The target is a Roadblock/LAMTOR2 domain-containing protein from the Asgard group.

Target sequence: MSSHLDPAKEKELVELLMGLTNYADLDAIAVVSKQGVKLAYFATEDSEADPDLMAAVSAALLMTGDMAASKLELSDLYEVVVRGKDGFVVLSHAGEFLLMGSAKDLTSMGLAVTQMRKYAKEVGELLGQ

Starting minibinder: RKFIVQPDQPAPDYDGATLTSIYNIDRSDDPEVKEDHYKLYRYVYDSNGNLLEESVEEGYMPK

The two are predicted to dock like this:
């Protein structure tokens, strides 16, 4: 199957991610497939995140999160939240893809989780067409 | 804001080359402006990482 760009969907994806950046104070965002194909990436100048790091972290979180949801009988995994001392990461299913966001500031974590749920749904619908 | 989109995709005109797209978006704080201006840069690299092509186009997207 061709991996050629669909320019209209590409632009719409960027529009969605711009919206997410307007409502959540994230330092980095990535959209990746579950197979590790990188679709989109954003980071602020201060972020040390890069597309390969974000893809690797998302794969690890997905695997661990799926196992936890299964073993603890939580049904389907929706999201994984990692809260560190100085920041957080959120990973959400976006249909057959993954949406990941991170920030080095905990003050907006609750808002970020809420906004990530909304945008993950929209990204999944866009990319699943 | 800068979004790197579909990095390292196969480039259509060059066997073994990759295409990366970057949207550089100028967000407006003016509430009467309903669109953001952007520049879309496209970079084509050969298998050794040498830049083969570079282009820029501009447009607007809804806020």
């Amino acid at each position: 199957m061709s991996s050629h760009l669909d320019p209209a969907k590409e632009k719409e994806l960027v529009e969605l991610l711009m919206g997410l950046t307007n409502y959540a104070d994230l330092d980095a965002i990535a959209v990746v497939s579950k197979q590790g194909v990188k679709l989109a990436y954003f980071a602020t100048e201060d972020s040390e995140a890069d597309p390969d790091l974000m893809a690797a972290v998302s794969a690890a979180l997905l695997m661990t999160g799926d196992m936890a949801a299964s073993k603890l009988e939580l049904s389907d995994l929706y999201e994984v939240v990692v809260r560190g001392k100085d920041g957080f990461v959120v990973l959400s299913h976006a249909g057959e893809f993954l949406l990941m966001g991170s920030a080095k500031d905990l003050t907006s974590m609750g808002l970020a989780v809420t906004q990530m749920r909304k945008y993950a749904k929209e990204v999944g619908e866009l990319l699943g067409q | 804001r800068k979004f790197i989109v579909q990095p390292d995709q196969p480039a259509p005109d060059y066997d073994g080359a990759t295409l990366t797209s970057i949207y550089n978006i100028d967000r407006s704080d003016d509430p009467e402006v309903k669109e953001d201006h952007y520049k879309l840069y496209r970079y084509v690299y050969d298998s050794n990482g040498n830049l083969l092509e570079e282009s820029v186009e501009e447009g607007y997207m809804p806020k």

Every structure and every verdict on binding below comes from computation, not from measurement.

## Mutant 1: Gln6→Leu

Gln6→Leu is predicted to bind worse than the starting design, which remains the working design. Gln6, in the binder's first strand, lies against target Leu5, hydrogen-bonds to target Glu10 and pairs its backbone with target Leu39. Leucine could keep the backbone pairing, but its side chain has no hydrogen bond to offer a glutamate. That may be the cost, though the mutant cannot be placed reliably on the target.

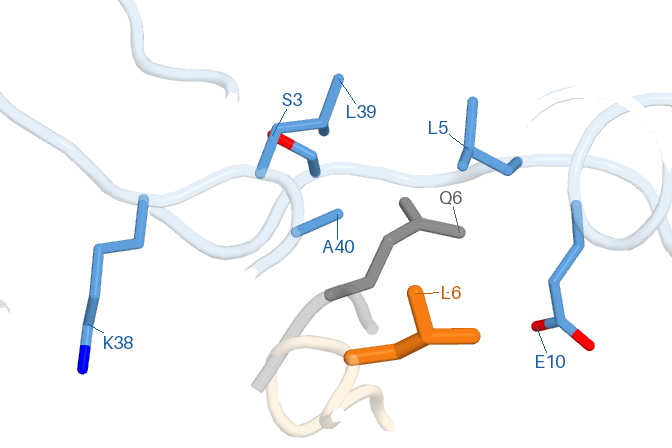
Gln6→Leu near target Leu5, Glu10 and Leu39, with the old side chain in gray, the new one in orange and target residues in blue. Each close-up shows one of several predicted models, with close polar atoms joined by dashes; the text goes by what most predictions agree on, which may be fewer bonds.

## Mutant 2: Tyr38→Gly + Met61→Leu

With Tyr38→Gly + Met61→Leu, predicted binding is worse, and the pair is dropped. Tyr38, in the binder's third strand, rests on target Lys11, while Met61, in the fourth, covers Lys11, Val14 and Glu15 of the same target helix. Glycine removes the ring and tends to destabilize strands, and leucine has less reach than methionine. Either could be responsible, and there is no dependable model of the complex to consult.

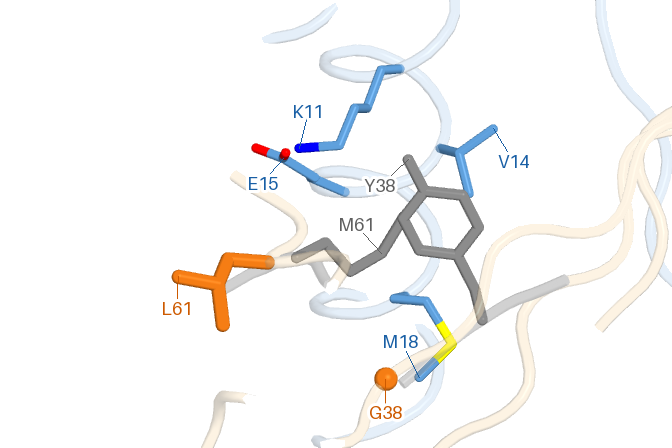
Tyr38→Gly + Met61→Leu laid onto the earlier pose, beside target Lys11, Val14, Glu15 and Met18.

## Mutant 3: Phe3→Trp + Gln9→Tyr

Phe3→Trp + Gln9→Tyr is predicted to bind better and becomes the working design. Phe3 sat against target Val14, Leu17, Met18 and Phe42. The larger tryptophan keeps Met18 and Phe42 and extends to the target's Thr21, Leu26, Asp27, Ala43 and Thr44. Gln9 only grazed target Ser3, whereas Tyr9 leans on target Leu39 and forms a backbone hydrogen bond with it.

The binder's first strand also slides along the target's strand: Ile4 now pairs with target Ala43, and Gln6 with target Tyr41. Binder Arg27 gains a hydrogen bond to target Thr21, while binder Pro7 and Tyr60 lose contacts. The new alignment and broader aromatic coverage plausibly help, but neither mutation can be credited alone.

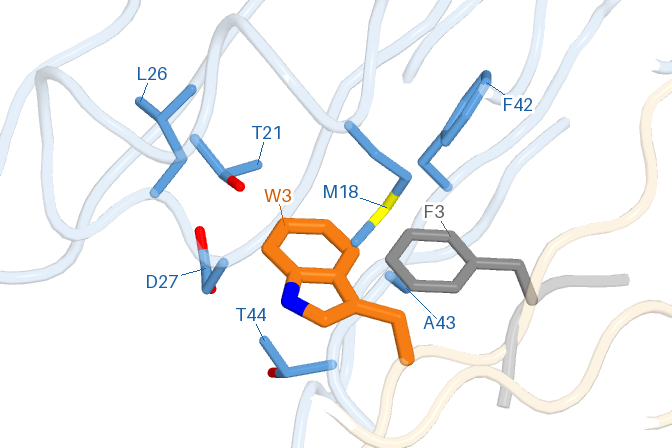
Phe3→Trp with the old binder laid onto the new pose, among target Met18, Thr21, Leu26, Asp27 and Phe42 to Thr44.

## Mutant 4: Lys2→Arg

Although it keeps the charge, Lys2→Arg is predicted to bind worse and is set aside. Lys2 lies along target Glu45 and pairs with its backbone. Arg2 loses that pairing and only brushes target Tyr41, Phe42 and Ala43. This suggests that the end of the strand has slipped, though why arginine would cause that is unclear.

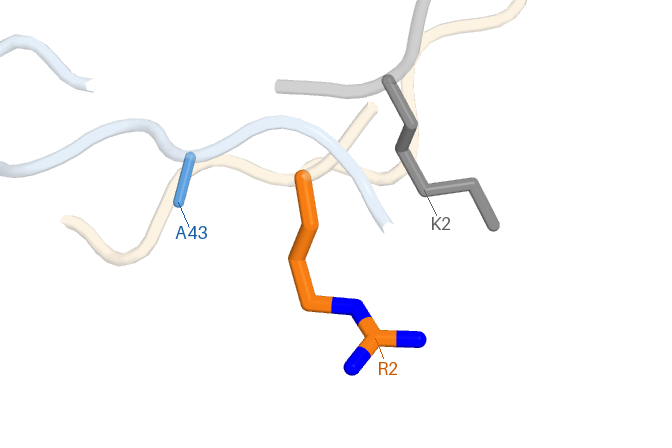
Lys2→Arg near target Ala43, with the old binder laid onto the new pose.

## Mutant 5: Leu19→Arg

Leu19→Arg brings far worse predicted binding and is not kept. Leu19, in the binder's second strand, has no consistent contact with the target. Arg19 just reaches target Pro7, and binder Tyr9 picks up target Leu5. These small changes do not explain so large a drop. One possibility is that the hydrophobic leucine supports the binder's own fold.

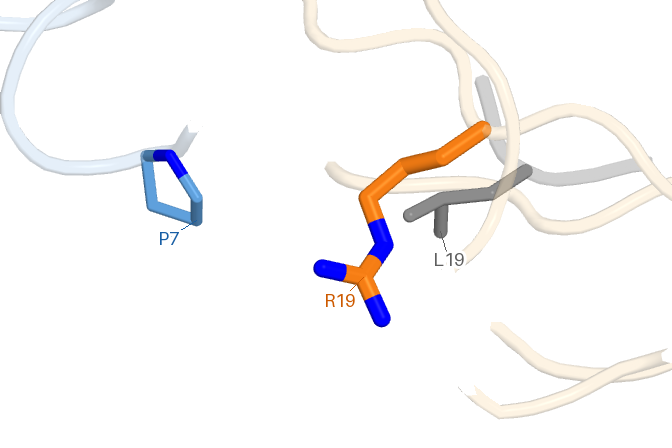
Leu19→Arg beside target Pro7.

## Mutant 6: Arg27→Asp

Arg27→Asp is predicted to bind far worse, so arginine stays. From the second strand, Arg27 hydrogen-bonds to target Thr21 and Asn22 and to the backbone of target Met18. Aspartate makes only glancing contact with Thr21 and Asn22. It is probably too short, and it cannot donate a hydrogen bond to a backbone carbonyl. A new contact between binder Val5 and target Val14 does not compensate.

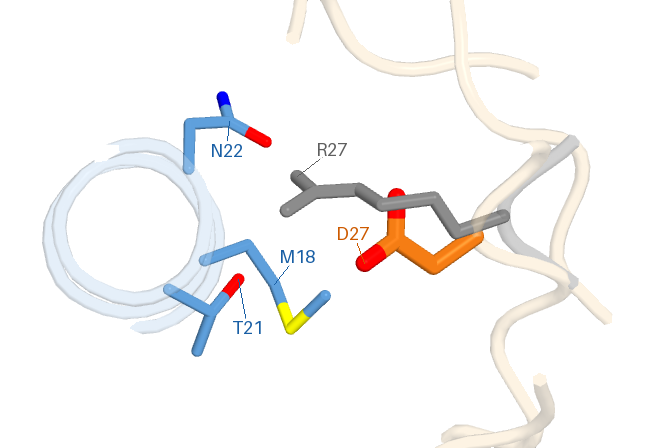
Arg27→Asp facing target Met18, Thr21 and Asn22.

## Mutant 7: Asp8→Tyr + Tyr23→Met

The prediction for Asp8→Tyr + Tyr23→Met is worse binding, and neither mutation is carried forward. Asp8 touches target His4 and Leu5 and hydrogen-bonds to the Leu5 backbone. Tyr8 moves to target Lys38 and Leu39, pairing with the latter, while binder Tyr9 gains target Leu5, Pro7 and Glu10. In the second strand, Met23 keeps the tyrosine's contact with target Val14 but loses its packing and hydrogen bond with Glu10. That loss may outweigh the gains, although the two mutations are not separated.

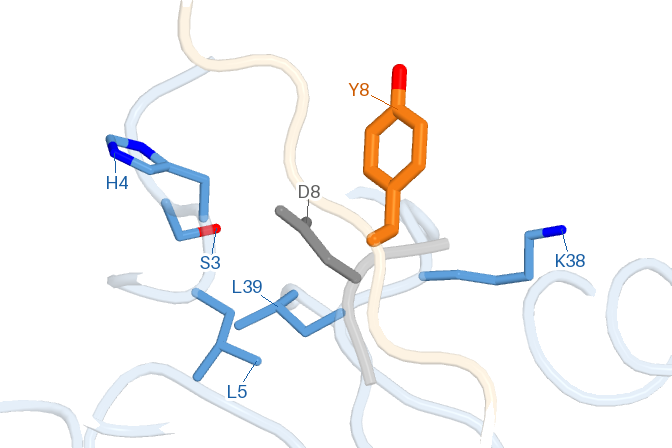
Asp8→Tyr among target Ser3, His4, Leu5, Lys38 and Leu39.

## Mutant 8: Gln6→Asn + Arg27→Val + Tyr60→Leu

Gln6→Asn + Arg27→Val + Tyr60→Leu is predicted to bind far worse and is discarded. In the working design, Gln6 pairs with the backbone of target Tyr41, Arg27 bonds to the target's helix, and Tyr60 only skims target Lys11. Valine cannot replace arginine's hydrogen bonds, and asparagine favors strands less than glutamine does. With three changes and no trustworthy placement, these remain guesses.

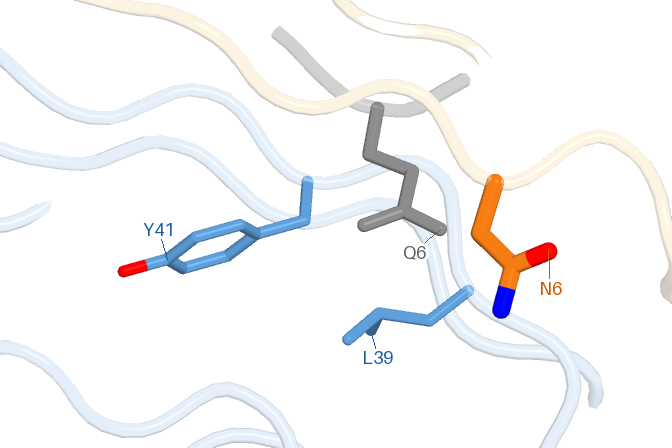
Gln6→Asn laid onto the earlier pose, next to target Leu39 and Tyr41.

## Mutant 9: Ile4→Val + Tyr23→Leu + Ile25→Ala

Predicted binding is far worse for Ile4→Val + Tyr23→Leu + Ile25→Ala, leaving the working design unchanged. Ile4 pairs with target Ala43 through its backbone, which valine could also do. Leucine lacks the hydroxyl that Tyr23 offers target Glu10, and alanine removes most of the side chain that Ile25 sets against target Met18. Thinner coverage of the target's helix is a plausible cause, but the modelled complex is too uncertain to confirm it.

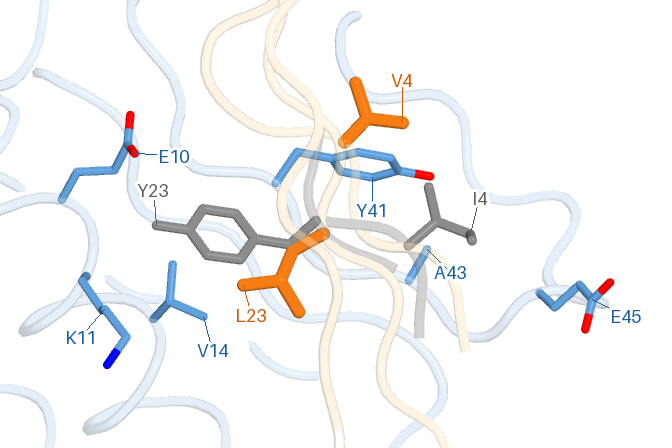
Ile4→Val + Tyr23→Leu laid onto the earlier pose, with target Glu10, Val14, Tyr41 and Ala43.

## Mutant 10: Pro10→Ala + Lys63→Arg

Pro10→Ala + Lys63→Arg is predicted to bind worse and is not adopted. Pro10 makes no lasting target contact, and alanine only grazes target His4 and Leu5. At the binder's C-terminus, Arg63 turns lysine's faint contact with target Asn22 into a hydrogen bond involving the backbone. The contacts do not account for the decline, though losing proline's rigidity might.

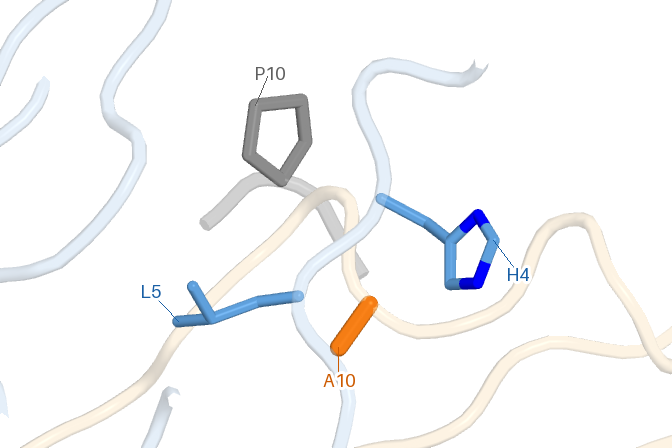
Pro10→Ala near target His4 and Leu5, with the old binder laid onto the new pose.

## Mutant 11: Arg1→Gln + Pro10→Ile + Met61→Phe

Arg1→Gln + Pro10→Ile + Met61→Phe also gives worse predicted binding and is dropped. Arg1 forms a salt bridge with target Asp25, hydrogen-bonds to the backbone of target Leu26 and rests on Thr44. Neutral glutamine trades these for target Thr21 and Phe42. Ile10, like proline, stays clear of the target. Phe61 adds target Lys11 and Met18 to methionine's Val14 and Glu15, but binder Trp3 loses Met18. The missing salt bridge is a candidate cause, though it is not isolated here.

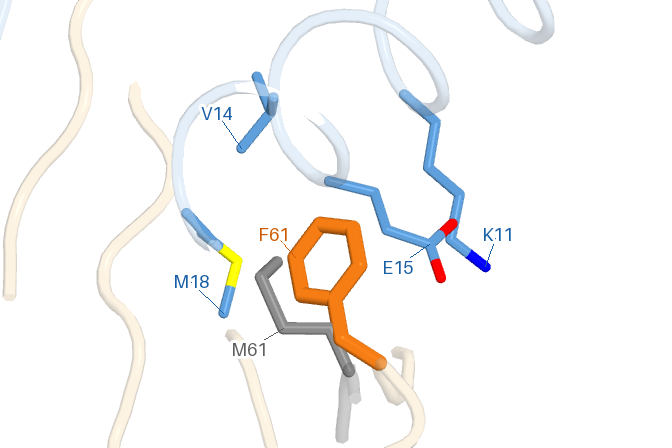
Met61→Phe against target Lys11, Val14, Glu15 and Met18.

## Mutant 12: Tyr23→Glu + Ile25→Pro

Tyr23→Glu + Ile25→Pro is predicted to bind far worse, and both mutations are rejected. Glutamate would put a negative charge where tyrosine bonds to target Glu10 and covers Val14. Proline replaces the isoleucine on target Met18 and removes a backbone NH from the binder's second strand. Charge repulsion and a distorted strand are both reasonable inferences, but no reliable binding mode emerges.

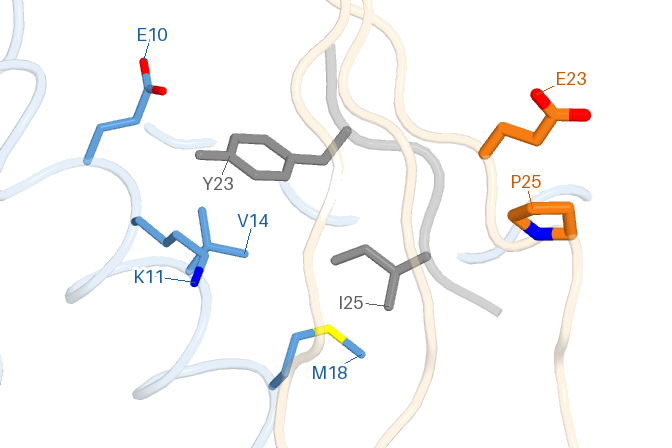
Tyr23→Glu + Ile25→Pro laid onto the earlier pose, facing target Glu10, Lys11, Val14 and Met18.

## Mutant 13: Val5→Met + Pro7→Ile + Arg27→Lys

Predicted binding is better with Val5→Met + Pro7→Ile + Arg27→Lys, which becomes the working design. Met5 keeps valine's contact with target Phe42 and reaches Val14 and Leu17. Ile7 stays against target Glu10 and exchanges Val14 for Ala40. Lys27, still long and positive, preserves the hydrogen bonds to target Thr21 and Asn22 but not the one to Met18.

The binder resettles: its Asp8 pairs with the backbone of target Leu39, and its Tyr9 gains target Leu5 and Asp6. Binder Trp3 loses target Met18, and binder Met61 loses target Glu15. Replacing proline may let the first strand pair more regularly, but the gain belongs to the set as a whole.

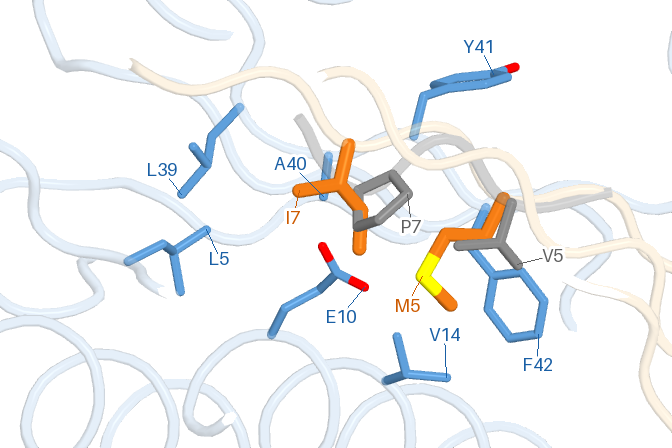
Val5→Met + Pro7→Ile among target Glu10, Val14, Ala40 and Phe42.

## Mutant 14: Met5→Val

The reversion Met5→Val is predicted to bind better still and is carried forward. Valine gives up target Val14 and Leu17 and keeps only Phe42. Binder Trp3 regains target Met18 and binder Met61 regains target Glu15, while binder Tyr23 and Ile25 lose target Lys11 and Phe42, respectively. A compact, strand-favoring side chain seems to let its neighbors settle. The previous gain therefore probably came from Ile7, Lys27 or both.

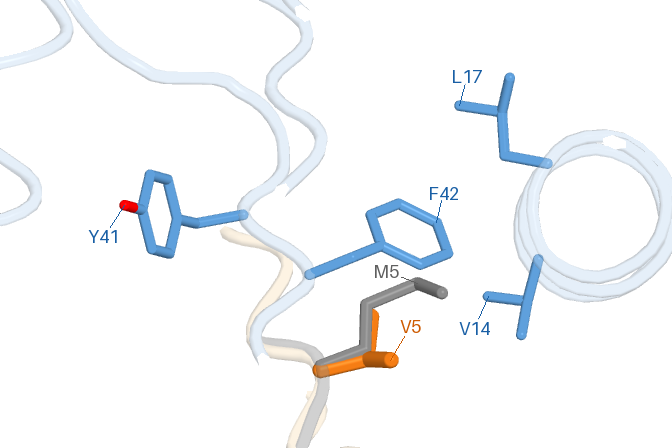
Met5→Val beside target Val14, Leu17, Tyr41 and Phe42.

## Mutant 15: Arg1→Gln

On its own, Arg1→Gln is predicted to bind worse, so Arg1 is retained. Glutamine loses the salt bridge to target Asp25 and keeps only a trace of the Thr44 contact. Salt bridges from binder Asp8 to target Lys38 and from binder Glu57 to target Lys11 also vanish, despite new contacts from binder Tyr9, Pro10 and Lys27. Arginine appears to anchor this end of the strand to the target's acidic loop.

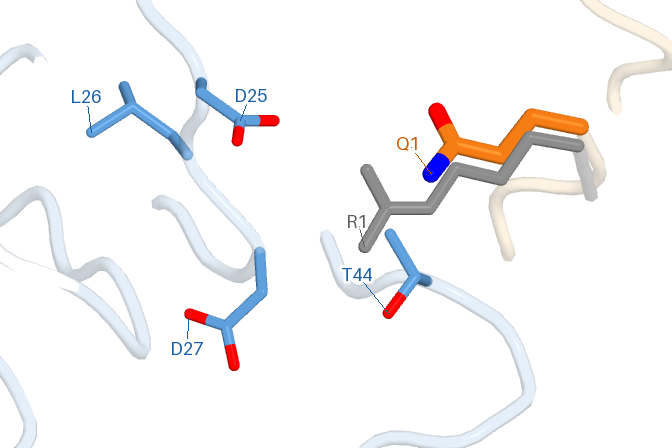
Arg1→Gln near target Asp25, Leu26, Asp27 and Thr44.

## Mutant 16: Arg1→Lys + Asp8→Phe

Arg1→Lys + Asp8→Phe has worse predicted binding and is not kept. Lys1 still touches target Thr44 but forms no salt bridge to Asp25, suggesting that charge alone is not enough. Phe8 keeps the backbone pairing with target Leu39 and lies against Lys38, Leu39 and Pro51, at the price of aspartate's salt bridge to Lys38. Binder Glu57 loses its salt bridge too, and binder Tyr9 loses target Asp6 and Glu10. The added packing apparently does not repay these losses.

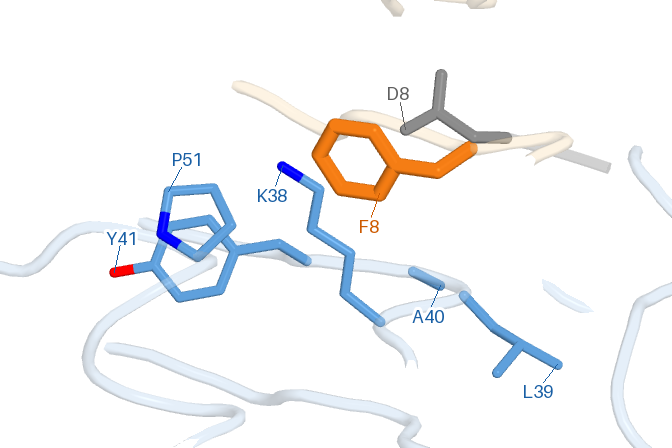
Asp8→Phe next to target Lys38, Leu39, Tyr41 and Pro51.

## Mutant 17: Leu19→Ile

Leu19→Ile leaves predicted binding about the same, and the working design keeps leucine. Leu19 lightly touches target Pro7 and Glu10, and isoleucine only Glu10. Binder Tyr38 gains contact with target Lys11 as binder Glu57 loses its salt bridge there. This peripheral position seems to tolerate a similar hydrophobic residue, unlike the earlier arginine.

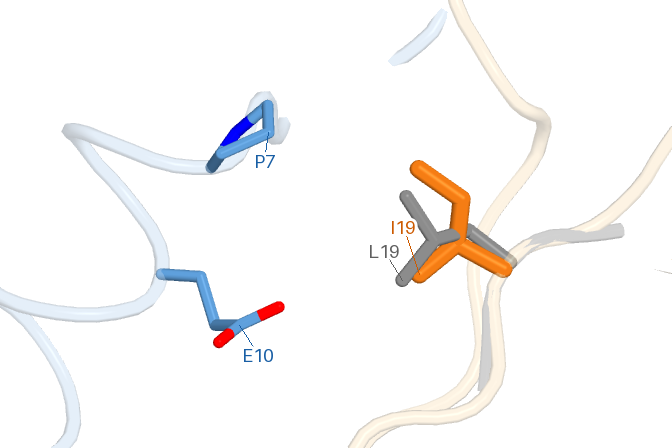
Leu19→Ile beside target Pro7 and Glu10.

## Final design

The best design is mutant 14, which differs from the start by Phe3→Trp + Pro7→Ile + Gln9→Tyr + Arg27→Lys. It is predicted to bind far better than the starting design, and its interface is modelled with confidence.

Final sequence: RKWIVQIDYPAPDYDGATLTSIYNIDKSDDPEVKEDHYKLYRYVYDSNGNLLEESVEEGYMPK

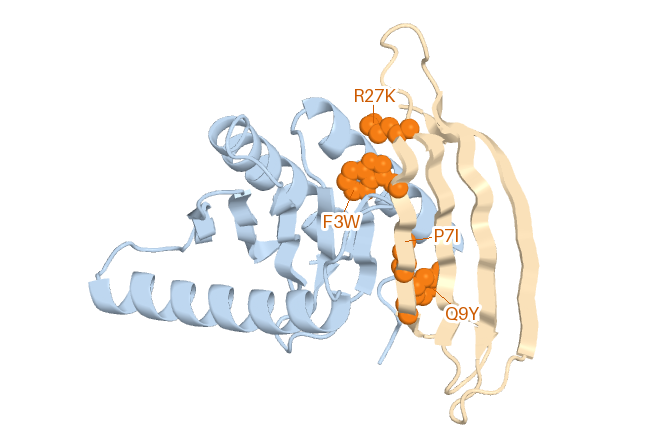
The final complex, with the target in pale blue, the binder in pale orange and side chains that differ from the start as orange spheres.

## What the target wants

The predictions favor a binder strand that extends the target's sheet, with binder positions 2, 4, 6 and 8 pairing with target Glu45, Ala43, Tyr41 and Leu39. Between them, the best design has a large aromatic at 3, spanning target Met18 to Thr44, a compact valine at 5 against Phe42, and isoleucine at 7 against Ala40. Tyr9 covers target Leu5, Asp6 and Glu10.

Along the target's helix, the predictions favor tyrosine at binder position 23 for Glu10 and Val14, hydrophobic side chains at 25 and 61 for Met18 and Val14, and a long, positive hydrogen-bond donor at 27 for Thr21 and Asn22. Salt bridges complete the interface, joining binder Arg1, Asp8, Arg42 and Glu57 to target Asp25, Lys38, Glu10 and Lys11, respectively.

The clearest changes to avoid, each tested alone, are aspartate at binder position 27, arginine at 19 or 2, glutamine at 1, leucine at 6 and methionine at 5. Aromatics at 8 and replacements of Pro10, Tyr23 or Ile25 also fare poorly in the predictions, but were seen only alongside other mutations.